# Designing a minibinder against a DRBM domain-containing protein

The target is a DRBM domain-containing protein from Mesangiospermae.

Target sequence: MQVVVEVPGAAARLEKEGGPAHERNFVCSVQVDTQTGTFVTIGESMSRVKDAENSAAHKMVELLLKL

Starting binder: SIKKDYEEFEEKMEELVELAKGNEEYKPLGKQLETAFKKLKKKDLDPEIKEALIKILLKQLSDLIEDVKEKIKKKKKR

Backbone model:
């Protein structure tokens, strides 16, 4: 199930996780569905899931503002 | 409604500004979000896209506010 724009606070999907316990890395994606199309961005690897989510979200903001 | 979401963003941004007065490291992130918000309001975008954008920005701003609050809480426990 992919994240929908109308779901507050649940904008991301965890795509990748790894690394040793003291050096975790996470990659998230964000998806926005509209009546005319679907947009997906993938963020940078980050040490916290929340940061990975917001990295992907930032890329989505940049993408949508260029439309 | 999108106007309600815009108002919520503005209220939360005011909260962040107050919290960041003693936590300068968060001011650039707040400015980045404010800049995106202003662009969102100016651009001629599909209404569905504007609705998605403001909800994403609200989530990012809420997460930033919580990070600042955690920083302040940790300073008090020193």
């Amino acid at each position: 199930m992919q994240v929908v724009v109308e779901v507050p606070g649940a904008a991301a999907r965890l795509e990748k996780e790894g690394g040793p316990a003291h050096e975790r890395n996470f990659v998230c994606s964000v998806q926005v569905d509209t009546q005319t199309g679907t947009f997906v961005t993938i963020g940078e690897s980050m040490s916290r899931v929340k940061d990975a989510e917001n990295s992907a979200a930032h890329k989505m903001v940049e993408l949508l503002l260029k439309l | 409604s999108i106007k309600k979401d815009y108002e919520e963003f503005e209220e939360k941004m005011e909260e962040l500004v107050e919290l960041a007065k003693g936590n300068e490291e968060y001011k650039p992130l707040g400015k980045q979000l404010e800049t995106a918000f202003k662009k969102l309001k100016k651009k001629d975008l599909d209404p569905e896209i504007k609705e998605a954008l403001i909800k994403i920005l609200l989530k990012q701003l809420s997460d930033l506010i919580e990070d600042v609050k955690e920083k302040i809480k940790k300073k008090k426990k020193r």

All structures and binding outcomes here are computer predictions, not measurements.

## Round 1

Problem: Binder Ala36, in helix 2, only grazes target Val61 and Leu65. What does Ala36→Tyr do?

Solution: The variant is more likely to bind, by the model, and becomes the running best. Tyrosine packs against target His58, Val61, Glu62 and Leu65 and hydrogen-bonds to His58 and Glu62. Its ring probably fills space that alanine leaves empty, while its hydroxyl suits the polar neighbors.

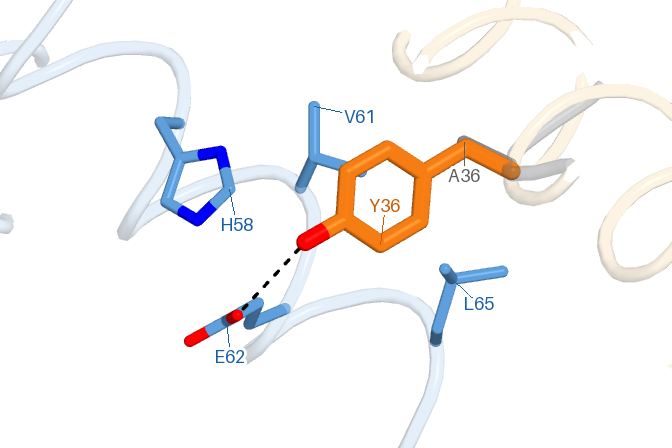
Ala36→Tyr beside target His58, Val61, Glu62 and Leu65, with the old side chain gray, the new one orange and the target blue. In every panel, a dashed line is a polar contact in that particular model; the text follows the consensus of the predictions, so the two can differ.

## Round 2

Problem: Binder Lys55, in helix 3, rests against target Pro8. How does Lys55→Ala fare?

Solution: The change is predicted to be harmless, leaving the running best in place. Alanine touches target Val7 instead, so the long side chain seems dispensable.

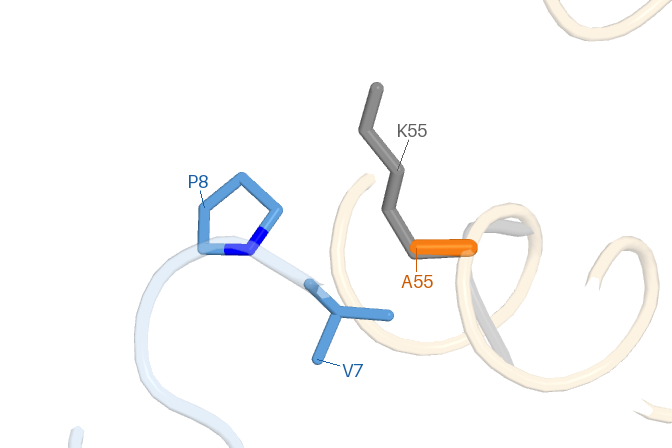
Lys55→Ala near target Val7 and Pro8.

## Round 3

Problem: Binder Lys59, in helix 3, lies against target Val7. What follows from Lys59→Ala?

Solution: The variant is about as likely to bind, by the model, and is not kept. Alanine hardly reaches Val7, suggesting that this contact contributes little.

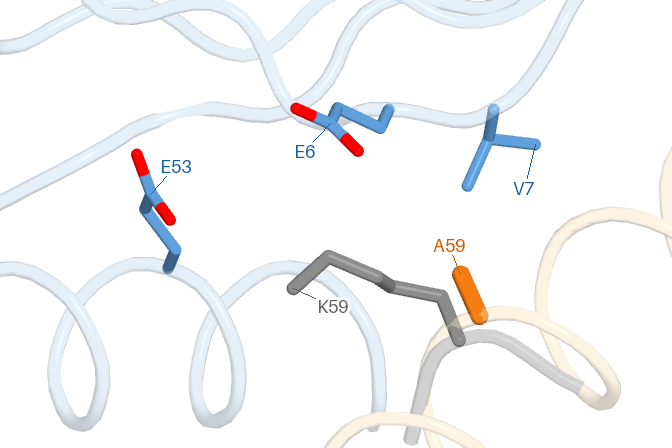
Lys59→Ala near target Glu6, Val7 and Glu53.

## Round 4

Problem: Binder Lys43, in a loop, packs against target Leu65 and hydrogen-bonds to its backbone. What does Lys43→Ser do?

Solution: It is predicted to be harmful and is dropped. Serine, probably too short, holds no lasting contact. Binder Lys39 and Ile49 also lose target Leu65 and Leu67, respectively, and salt bridges gained elsewhere do not compensate.

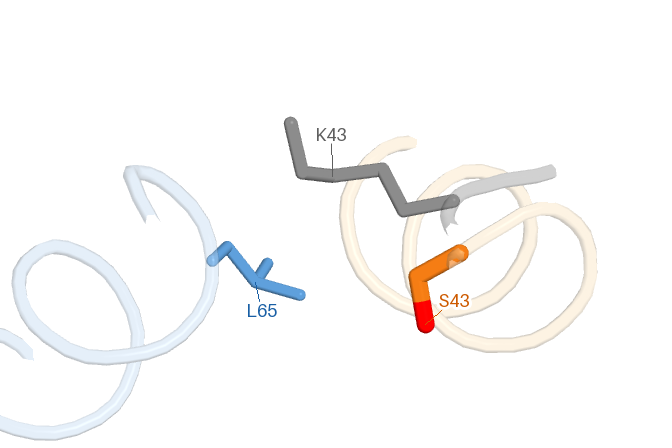
Lys43→Ser beside target Leu65.

## Round 5

Problem: Binder Glu48, in helix 3, touches target Thr34 and hydrogen-bonds to the Gln35 backbone. How does Glu48→Gln fare?

Solution: The swap is predicted to be harmless but is not adopted. Glutamine keeps both contacts and also packs against Gln35, so the charge appears unnecessary.

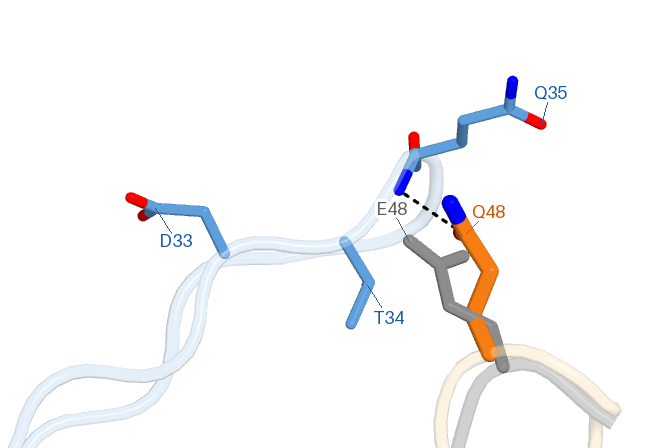
Glu48→Gln near target Asp33, Thr34 and Gln35.

## Round 6

Problem: Binder Lys39, in helix 2, contacts target Leu65, while Ala52, in helix 3, skims target Val32 and Leu64. What comes of Lys39→Glu/Ala52→Ile?

Solution: The pair is predicted to be helpful and joins the running best. Glu39 still contacts Leu65, and Ile52 packs against Val32. Elsewhere, binder Asp67 gains a salt bridge to target Arg48, and binder Leu45 slips off target Leu67. Added hydrophobic packing is a plausible reason, but neither change is tested alone.

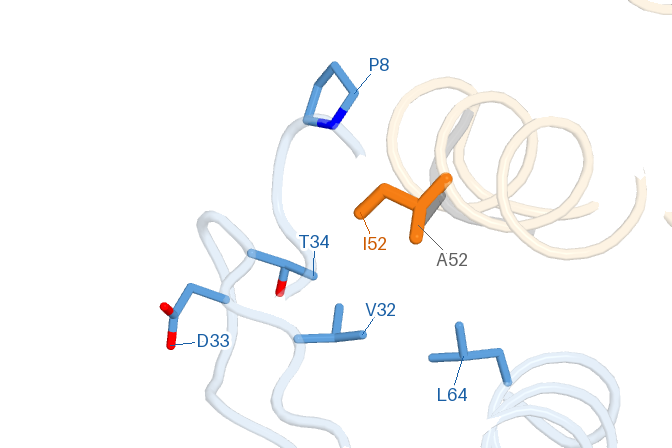
Ala52→Ile near target Val32, Thr34 and Leu64.

## Round 7

Problem: Binder Leu45, in the loop, lightly touches target Leu64, Leu65 and Leu67. What does Leu45→Phe do?

Solution: By the model, the variant is far less likely to bind, and it is discarded. Phenylalanine only brushes Leu64, and binder Lys43 stops packing against Leu65. The ring may disturb the loop, though these small contact shifts do not fully explain the drop.

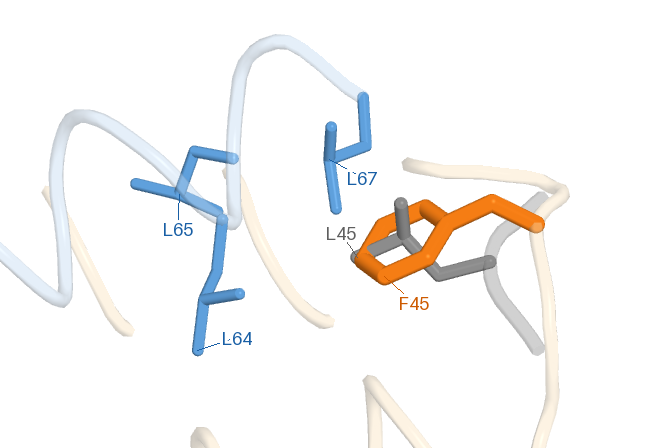
Leu45→Phe near target Leu64, Leu65 and Leu67.

## Round 8

Problem: Binder Thr35, in helix 2, has no lasting target contact. What about Thr35→Ser?

Solution: It is predicted to be harmless and is not kept. Serine likewise stays clear of the target.

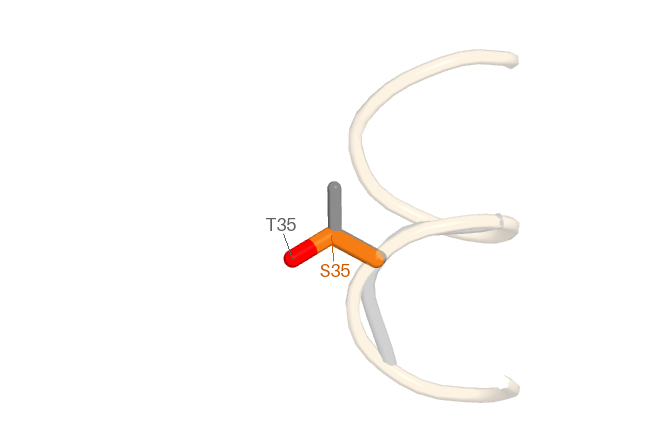
Thr35→Ser, with no target residue close enough to draw.

## Round 9

Problem: Binder Asp67, in helix 3, forms salt bridges with target Arg48 and Lys50 and sits near the like-charged target Asp51. How does Asp67→Val fare?

Solution: Binding is less likely, by the model, so aspartate stays. Valine makes no persistent contact. Losing the salt bridges apparently outweighs any relief from repulsion.

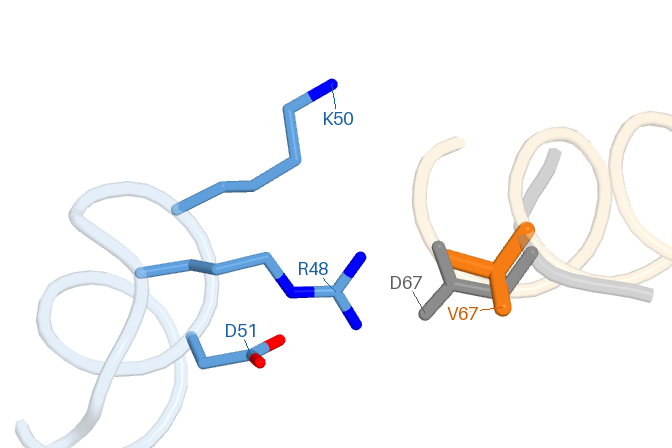
Asp67→Val near target Arg48, Lys50 and Asp51.

## Round 10

Problem: Neither binder Leu16, in helix 1, nor Lys73, in helix 3, holds a target contact. What does Leu16→Glu/Lys73→Ala do?

Solution: Predicted to be harmless, the pair is not adopted. Both positions remain outside the interface.

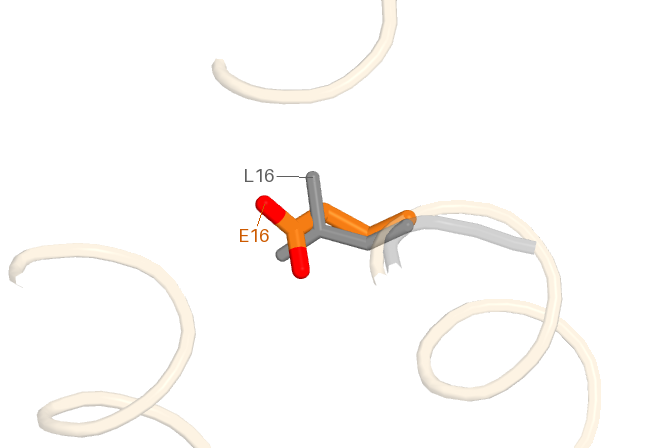
Leu16→Glu, with no target residue within drawing range.

## Round 11

Problem: Binder Lys43 still contacts the side chain and backbone of target Leu65. What follows from Lys43→Tyr?

Solution: The change is predicted to be very harmful and is rejected. The model cannot place the variant reliably, so its contacts are unknown. Together with serine's result, this suggests the site prefers a long, flexible, positive side chain.

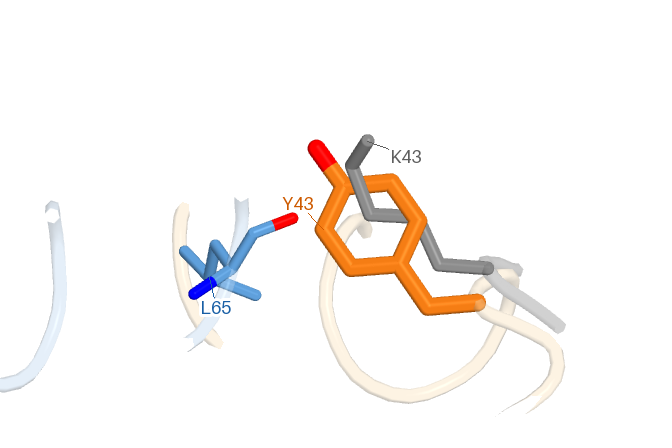
Lys43→Tyr beside target Leu65, with the variant overlaid on the earlier design's pose.

## Round 12

Problem: Binder Leu53, in helix 3, nestles against target Val61, Leu64 and Leu65, while Lys59 now grazes target Glu53 and Asn54. What comes of Leu53→Gly/Lys59→Leu?

Solution: This variant is less likely to bind, by the model, and is dropped. Gly53 scarcely touches Leu64, Leu59 packs against target Val7, and binder Asp63 loses its hydrogen bond to Asn54, though binder Leu40 and Ile56 gain packing. Glycine may leave a cavity and weaken the helix, but the two effects cannot be separated.

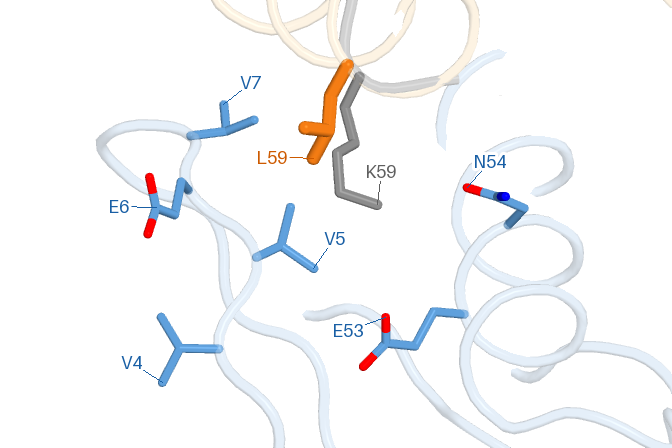
Lys59→Leu near target Val7, Glu53 and Asn54.

## Round 13

Problem: Binder Gln60, in helix 3, touches target Ala57 and hydrogen-bonds to the Asn54 backbone. How does Gln60→Ile fare?

Solution: The change is predicted to be helpful and enters the running best. Isoleucine packs against target Ala57 and His58, and binder Lys59 gains a hydrogen bond to Asn54. Nonpolar packing seems to suit this spot better than glutamine's amide.

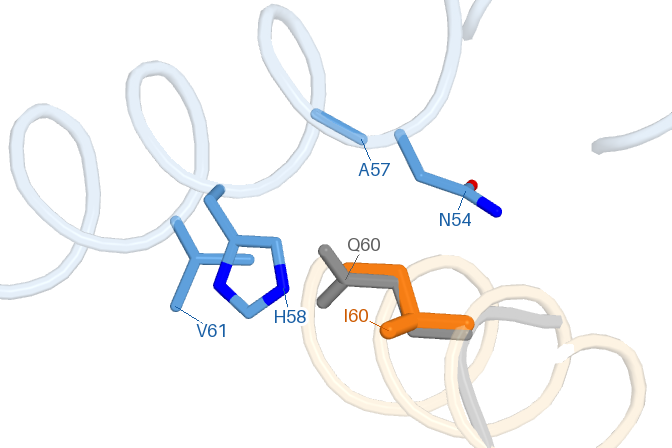
Gln60→Ile near target Asn54, Ala57, His58 and Val61.

## Round 14

Problem: Binder Glu39 and Lys43 both lean on target Leu65, and Lys43 hydrogen-bonds to its backbone. What does Glu39→Asp/Lys43→Arg do?

Solution: The pair is predicted to be harmless, and the running best stands. Asp39 still touches Leu65. Arginine loses the packing but keeps the hydrogen bond, which may be the more important contact.

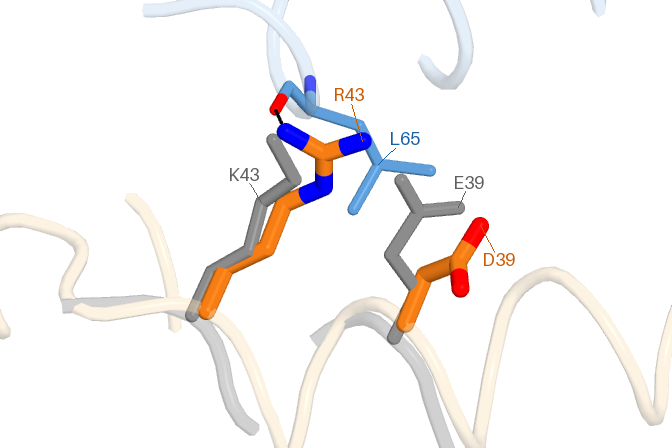
Glu39→Asp/Lys43→Arg beside target Leu65.

## Round 15

Problem: Binder Leu53 sits against target Val61, Leu64 and Leu65. What about Leu53→Ile?

Solution: By the model, binding is about equally likely, so leucine stays. Isoleucine loses Val61, and binder Lys43 stops packing against Leu65. Binder Leu45 now meets target Leu65 and Leu67, and binder Gln32 meets target His58, perhaps compensating.

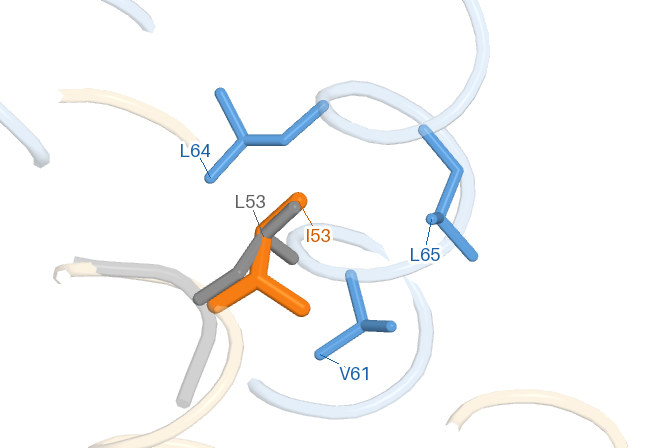
Leu53→Ile near target Val61, Leu64 and Leu65.

## Round 16

Problem: Binder Leu33, in helix 2, just reaches target His58. How does Leu33→Ile fare?

Solution: It is predicted to be harmless and is not carried forward. Isoleucine's contact with His58 is equally faint.

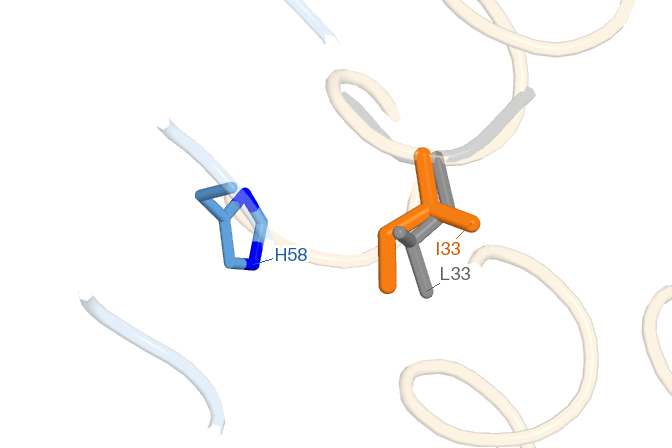
Leu33→Ile near target His58.

## Round 17

Problem: Binder Leu53 again starts against target Val61, Leu64 and Leu65. What does Leu53→Val do?

Solution: This change is also predicted to be harmless and is not kept. Valine retains only Leu64, but binder Leu40 and Leu45 pack against Leu65, and Leu45 against target Leu67. Neighbors seem able to cover for a smaller hydrophobic residue.

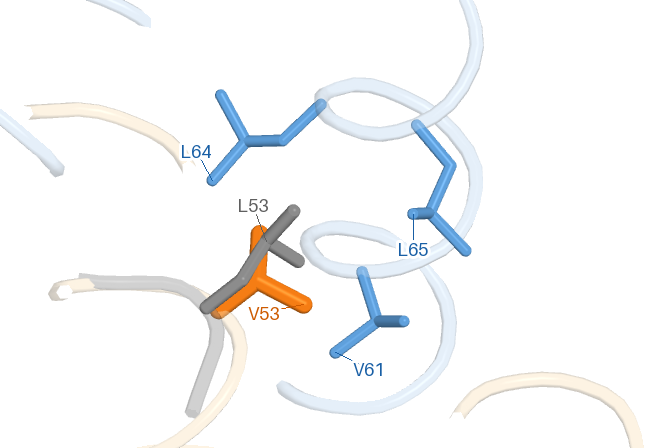
Leu53→Val near target Val61, Leu64 and Leu65.

## Round 18

Problem: Binder Glu39 contacts target Leu65, while Glu70, in helix 3, has no regular target partner. What comes of Glu39→Gln/Glu70→Leu?

Solution: The variant is about as likely to bind, by the model, and is not adopted. Gln39 keeps the contact and Leu70 adds none, suggesting that position 39 needs no charge.

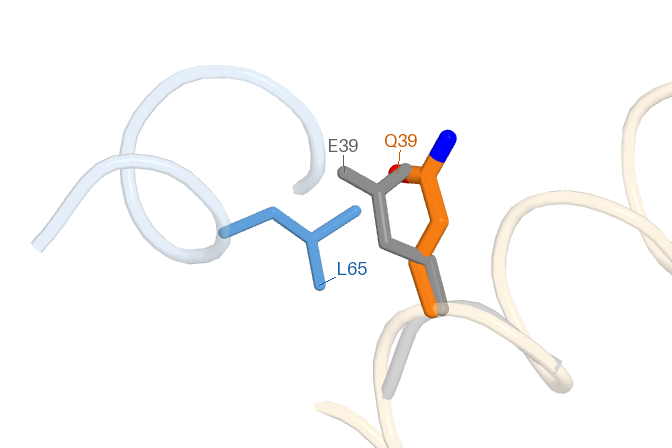
Glu39→Gln beside target Leu65.

## What this target wants

The overall best design comes from round 13 and carries Ala36→Tyr/Lys39→Glu/Ala52→Ile/Gln60→Ile. By the model, it is far more likely to bind than the starting binder, and its interface is predicted with confidence.

Final binder: SIKKDYEEFEEKMEELVELAKGNEEYKPLGKQLETYFKELKKKDLDPEIKEILIKILLKILSDLIEDVKEKIKKKKKR

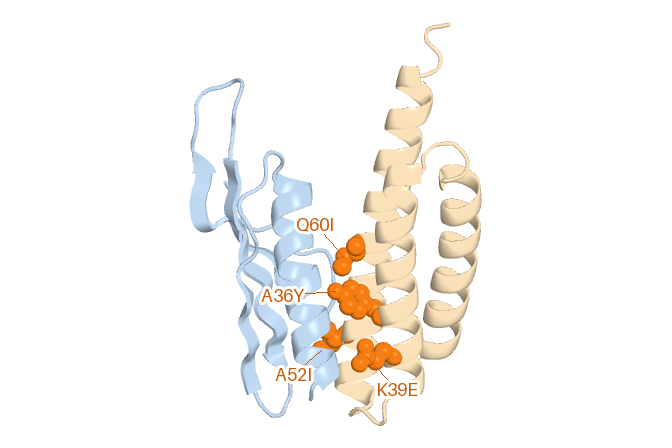
The final complex, with the target pale blue, the binder pale orange and the side chains that differ from the start as orange spheres.

The predictions favor nonpolar coverage of the target helix running from Ala57 to Leu65. On the binder, that means tyrosine at 36, which also hydrogen-bonds to target Glu62, isoleucine at 60, and leucine, isoleucine or valine at 53. Binder Ile49, Ile56 and Leu57 complete this surface, though none is varied. Binder Ile52 extends it to target Val32, but is favored only as part of a pair.

At the edges, the predictions favor a long, positive side chain at binder 43 to reach the target Leu65 backbone, and aspartate at binder 67 facing target Arg48 and Lys50. Binder positions 39, 48, 55 and 59 appear more tolerant.

They disfavor aromatic rings at binder loop positions 43 and 45, serine at 43, valine at 67 and, less certainly, glycine at 53.